# Design review: a minibinder against the Methylophaga host attachment protein

Target sequence: MKKKWIVVAESSRARIFSVESRTSPLKEIDDMVNTASRAHNQDLVSDEPGRGFDSYGAGGRHAMESRTEPKKHEMQMFAHDLSERLESARRTGDVNDLVLISPPSFLGALKQQMGEVTQKYISQTINKNFINKSEQEIRQYLFH

Starting binder sequence: NEEIRERLDSALIFVEEGKKDVYRAIYQIVENGGDPEVEKRLKERLEVLRAQAMFLLRALDALQ

All structures here are modeled, and every effect on binding is a prediction rather than a measurement.

## 1. L60->Q

Binder L60, in helix 2, only grazes target R38. The change L60->Q makes no appreciable difference to predicted binding. Glutamine hydrogen bonds to R38, but this apparently adds little, and leucine stays.

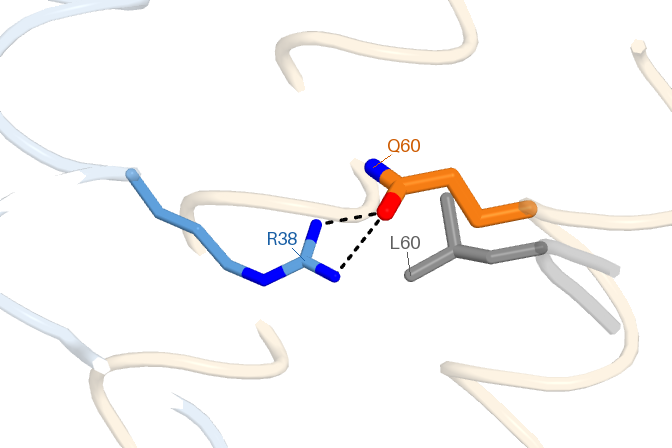
L60->Q beside target R38, with the old side chain gray, the new one orange and the target blue. The close-ups each come from a single predicted structure, whose polar contacts are dashed; only those that persist from model to model count as bonds in the text.

## 2. R24->N

Binder R24, in helix 1, forms salt bridges with target D81 and E84. Introducing R24->N lowers predicted affinity. The variant cannot be placed reliably on the target, possibly because short, neutral asparagine cannot replace arginine's reach and charge. R24 stays.

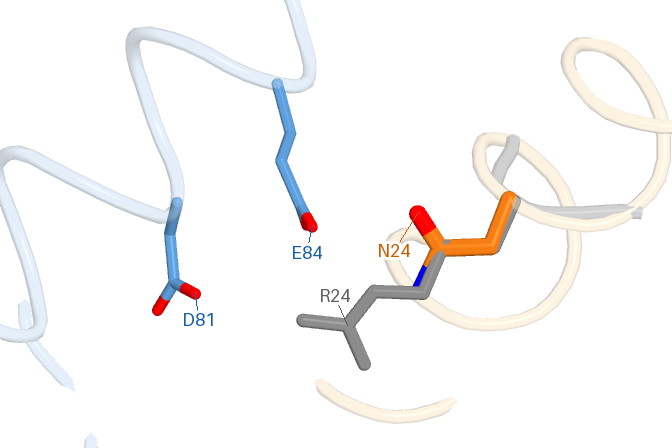
R24->N laid onto the parent's pose, with target D81 and E84.

## 3. E16->D/Y23->A

In helix 1, binder E16 rests against target V33 and T35, while binder Y23 lies against target E84 and R85 and hydrogen bonds to the D81 backbone. Predicted binding with E16->D/Y23->A worsens, and both changes are dropped. No dependable pose emerges. Shortening these side chains probably removes packing surface, but neither can be blamed alone.

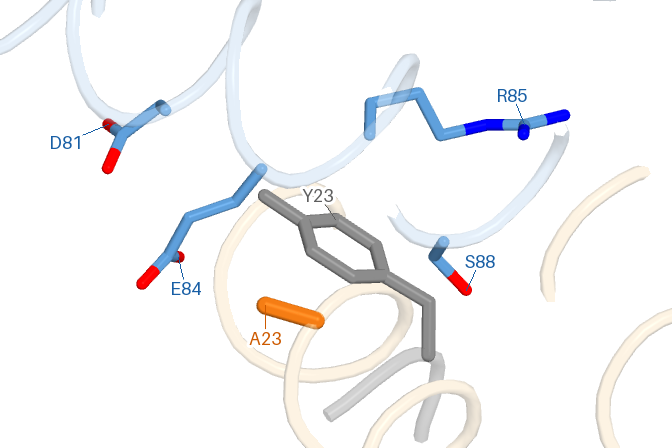
Y23->A laid onto the parent's pose, with target D81, E84, R85 and S88.

## 4. E17->L/K19->H

Binder E17 touches and hydrogen bonds to target T35. Nearby in helix 1, K19 forms a salt bridge with target D30 and a hydrogen bond to the D31 backbone. E17->L/K19->H is predicted to underperform the parent sequence and is discarded. Its placement is uncertain, and lost polar contacts at either position could be responsible.

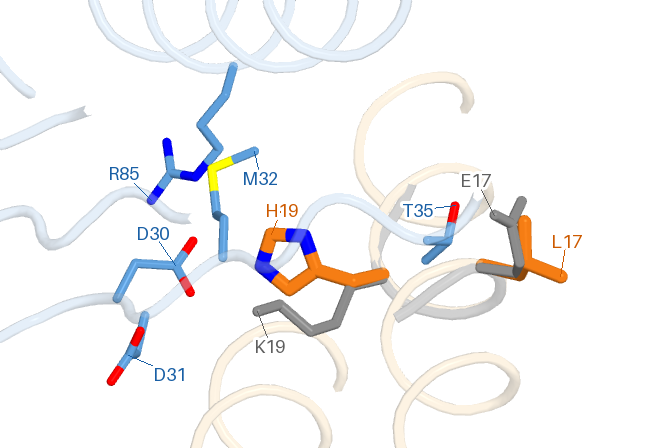
E17->L/K19->H laid onto the parent's pose, with target D30, D31, M32, T35 and R85.

## 5. L60->S

Serine replaces binder L60, which brushes target R38. The variant's modeled binding parallels that of the parent sequence, so it is not adopted. S60 also hardly reaches R38, although binder D61 gains a salt bridge to it. Position 60 appears to contribute little.

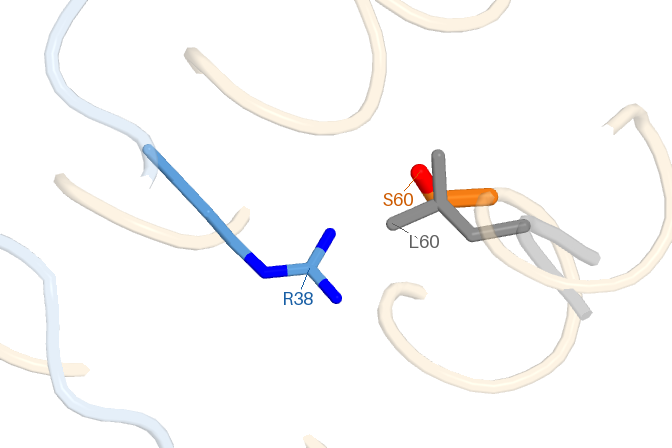
L60->S beside target R38.

## 6. Y23->W/L60->W

Tryptophan replaces both binder Y23, which contacts target D81, E84 and R85, and binder L60, at the fringe of target R38. For predicted binding, Y23->W/L60->W is beneficial, and the variant becomes the parent sequence.

W23 still lies against E84 and R85 but loses the hydrogen bond to the D81 backbone, while W60 only skims R38. A broader ring at 23 may cover the target helix better, though this variant does not separate the changes.

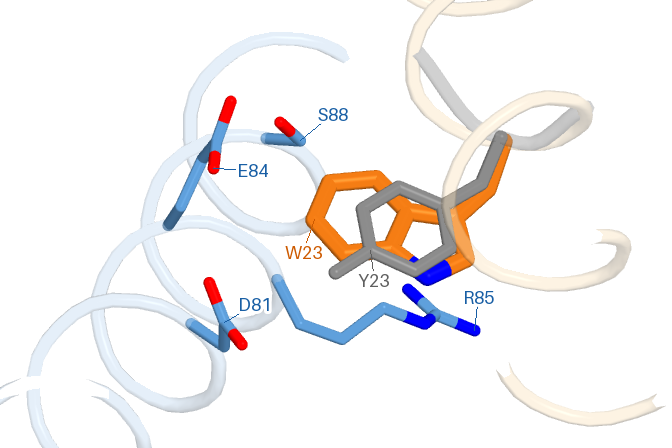
Y23->W with the old binder laid onto the new pose, beside target D81, E84, R85 and S88.

## 7. A53->I

Binder A53, in helix 2, has no consistent target contact. A53->I brings a large increase in predicted binding and is carried forward.

Isoleucine reaches target D31, and binder R50 gains packing and a salt bridge with that same residue. Binder E16 adds a hydrogen bond to the target V33 backbone, while binder R24 loses its bridge to target D81. The larger side chain likely fills a gap and settles the binder against the target strand.

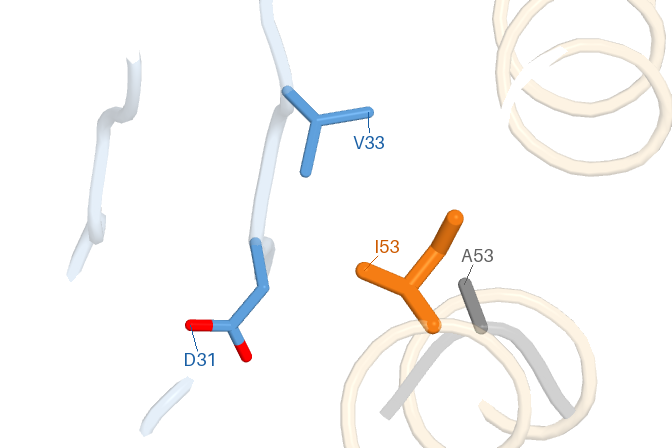
A53->I with target D31 and V33.

## 8. K19->W

Binder K19 pairs with target D30 and hydrogen bonds to the D31 backbone. Introducing K19->W sharply decreases predicted affinity, so lysine stays. The model finds no convincing bound arrangement. Tryptophan cannot form the salt bridge, and its bulk may also crowd the strand.

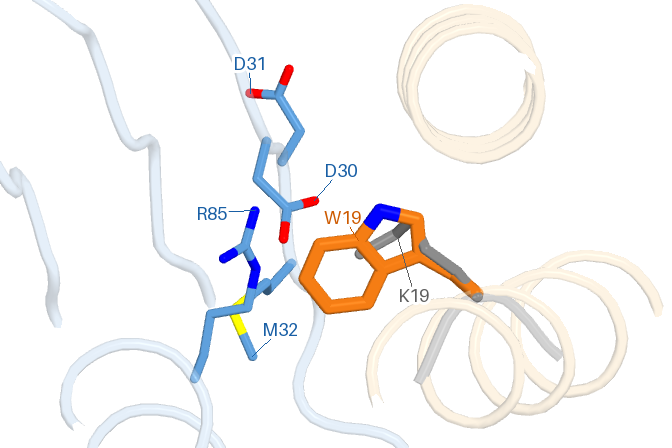
K19->W laid onto the parent's pose, with target D30, D31, M32 and R85.

## 9. E2->Q

Binder E2, at the start of helix 1, makes no lasting contact with the target. Predicted binding with E2->Q holds, and the parent sequence stands. Glutamine touches target V45, a contact probably too peripheral to matter.

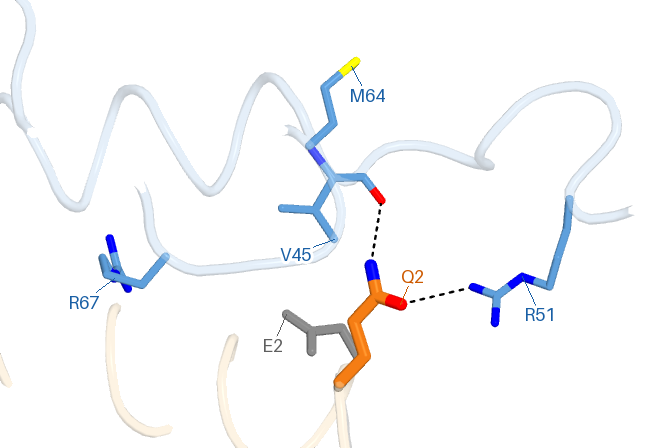
E2->Q with target V45, R51, M64 and R67.

## 10. K19->S

Small, polar serine replaces binder K19, the partner of target D30 and the D31 backbone. K19->S falls far below the parent sequence in predicted binding and is dropped.

Serine makes no stable contact. Binder D9 also loses its packing against target R38, and binder R50 its salt bridge to target D31. Since small and bulky replacements both fare badly, lysine's charge and reach are the likely requirements.

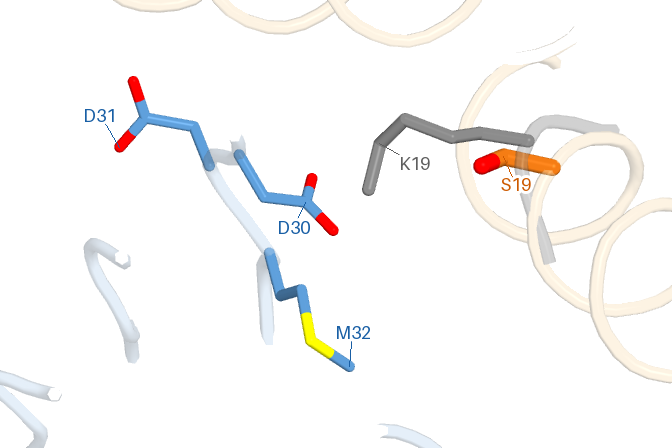
K19->S with target D30, D31 and M32.

## 11. W23->Y/K43->R

Binder W23 lies against target E84 and R85, and binder K43, in helix 2, forms a salt bridge with target D94. The W23->Y/K43->R variant's computed binding roughly matches that of the parent sequence, which is retained. Tyrosine touches and hydrogen bonds to target D30 and R85, while arginine keeps the D94 bridge. The changes could each be neutral or could offset one another.

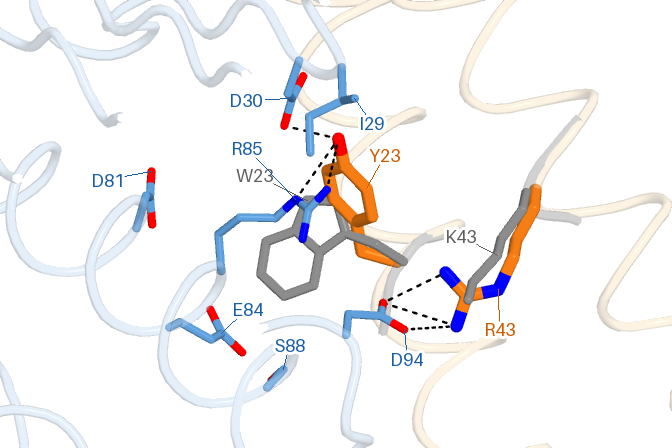
W23->Y/K43->R with target I29, D30, D81, E84, R85, S88 and D94.

## 12. L57->F

Binder L57, in helix 2, nestles against target R13 and V33. For predicted binding, L57->F is strongly detrimental, and leucine stays.

Phenylalanine keeps the R13 contact but loses V33. Binder R50 loses its packing and salt bridge with target D31, and binder D9 its packing with target R38. The rigid ring probably fits poorly and shifts the binder along the interface.

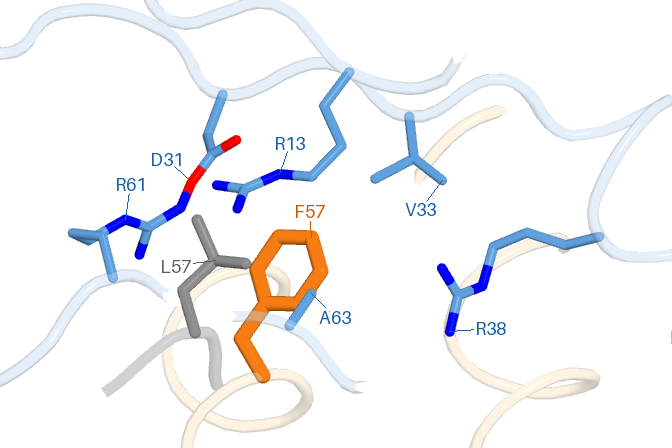
L57->F with target R13, D31, V33, R38, R61 and A63.

## 13. E2->P/Y27->I

In helix 1, binder E2 has no regular partner, while Y27 lies against target S88, R91 and T92 and hydrogen bonds to R91. E2->P/Y27->I produces essentially no change in predicted binding and is not kept. Proline gains no steady contact, and isoleucine retains S88 and T92, suggesting that tyrosine's bond to R91 is dispensable.

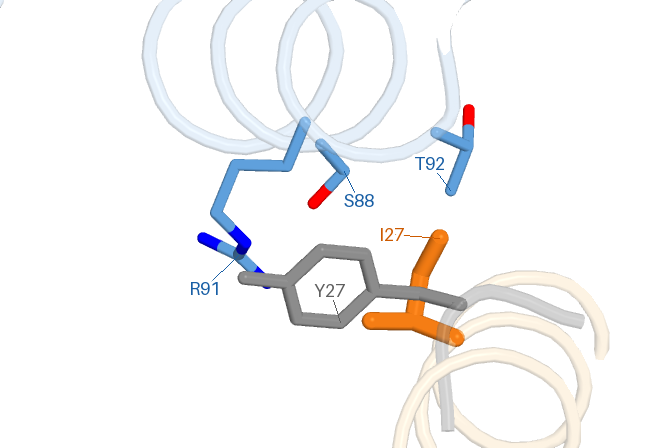
Y27->I with target S88, R91 and T92.

## 14. K43->R

Binder K43 pairs with target D94. Introducing K43->R alone increases predicted affinity, giving a new parent sequence.

The salt bridge persists, and binder E31 now touches target T92. Arginine's longer, forked side chain may engage D94 with better geometry. Because the same change brings no gain alongside W23->Y, tryptophan appears preferable to tyrosine at 23.

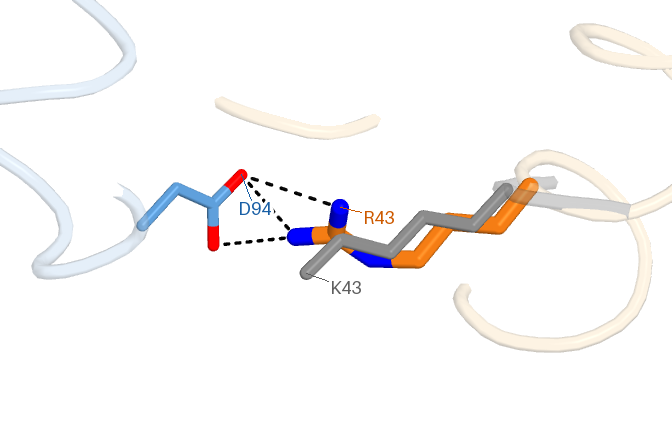
K43->R with target D94.

## 15. E6->A/W23->N

Binder E6, in helix 1, hydrogen bonds through its backbone to target Q42, and binder W23 covers target E84 and R85. Modeled binding with E6->A/W23->N worsens, and neither change is kept.

Alanine preserves the backbone bond. Asparagine hydrogen bonds to target S88 but lacks the ring's packing, and binder E31 leaves target T92. Losing the ring is the likelier cause, although it is not tested alone.

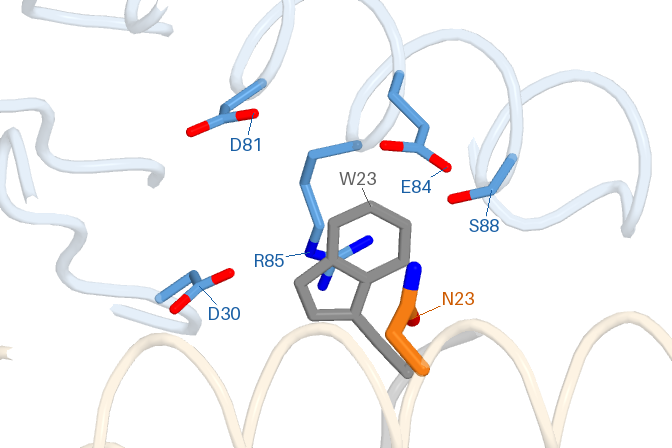
W23->N with target D30, D81, E84, R85 and S88.

## 16. Y27->V/M54->Q

In the current parent sequence, Y27 hydrogen bonds to target R85 and D94 and rests on S88, A89 and T92. Binder M54, in helix 2, touches target D31. Y27->V/M54->Q is predicted to outperform the parent sequence and is adopted.

Valine keeps S88 and T92, and glutamine hydrogen bonds to target E28. Binder W23 trades target E84 for packing and a hydrogen bond with S88. Binder L12 gains contact with target V33, while binder K20 loses packing against target D81. The smaller valine may let W23 resettle, or the new E28 bond may help; neither change can take sole credit.

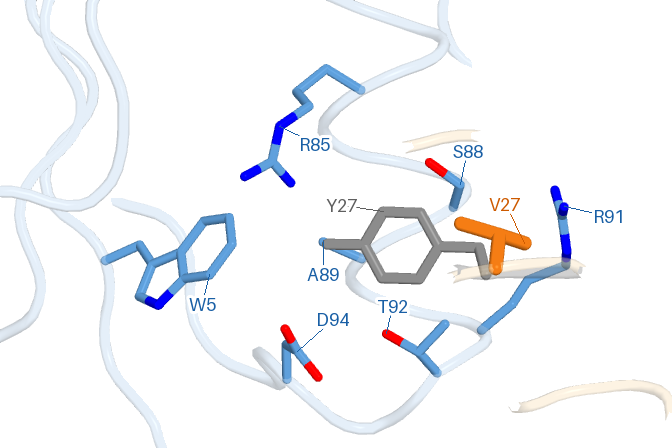
Y27->V with target W5, R85, S88, A89, R91, T92 and D94.

## The resulting design and what the predictions favor

Variant 16 is the best overall, with predicted binding far better than the starting binder's. It carries Y23->W/Y27->V/K43->R/A53->I/M54->Q/L60->W.

Final binder sequence: NEEIRERLDSALIFVEEGKKDVWRAIVQIVENGGDPEVEKRLRERLEVLRAQIQFLLRAWDALQ

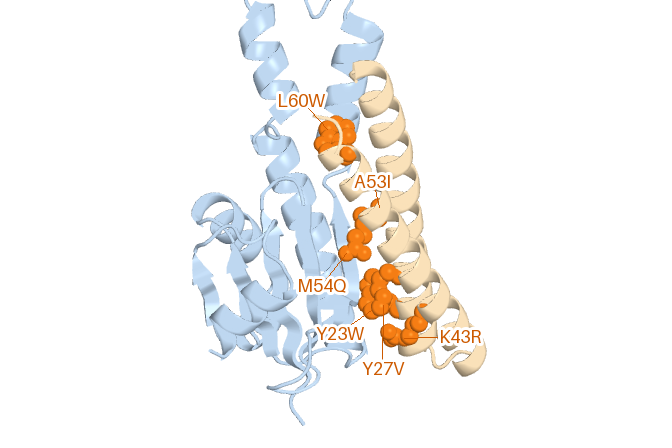
The final complex, with the target pale blue, the binder pale orange and side chains that differ from the start as orange spheres.

Along the target strand, the predictions favor long, positive side chains facing acidic residues: binder K19 at target D30, and binder R50 at target E28 and D31. Beside them they favor branched aliphatic residues, with binder I53 against target D31 and binder L57 against target R13 and V33.

Along the target helix from D81 to T92, they favor a broad aromatic at binder position 23, preferably tryptophan, and accept a compact hydrophobic residue at 27. Arginine is preferred to lysine at binder position 43, opposite target loop residue D94. Binder D9, S10, L12, I13, E16 and E17 cover the target from M32 to Q42, though none is tested alone.

The predictions argue against replacing binder K19, putting phenylalanine at 57 or, less certainly, shrinking residue 23. R24->N is also unfavorable in the starting design, although R24 is not among the final contacts. Binder positions 2 and 60 appear tolerant, and an extra contact at either does not by itself improve predicted binding.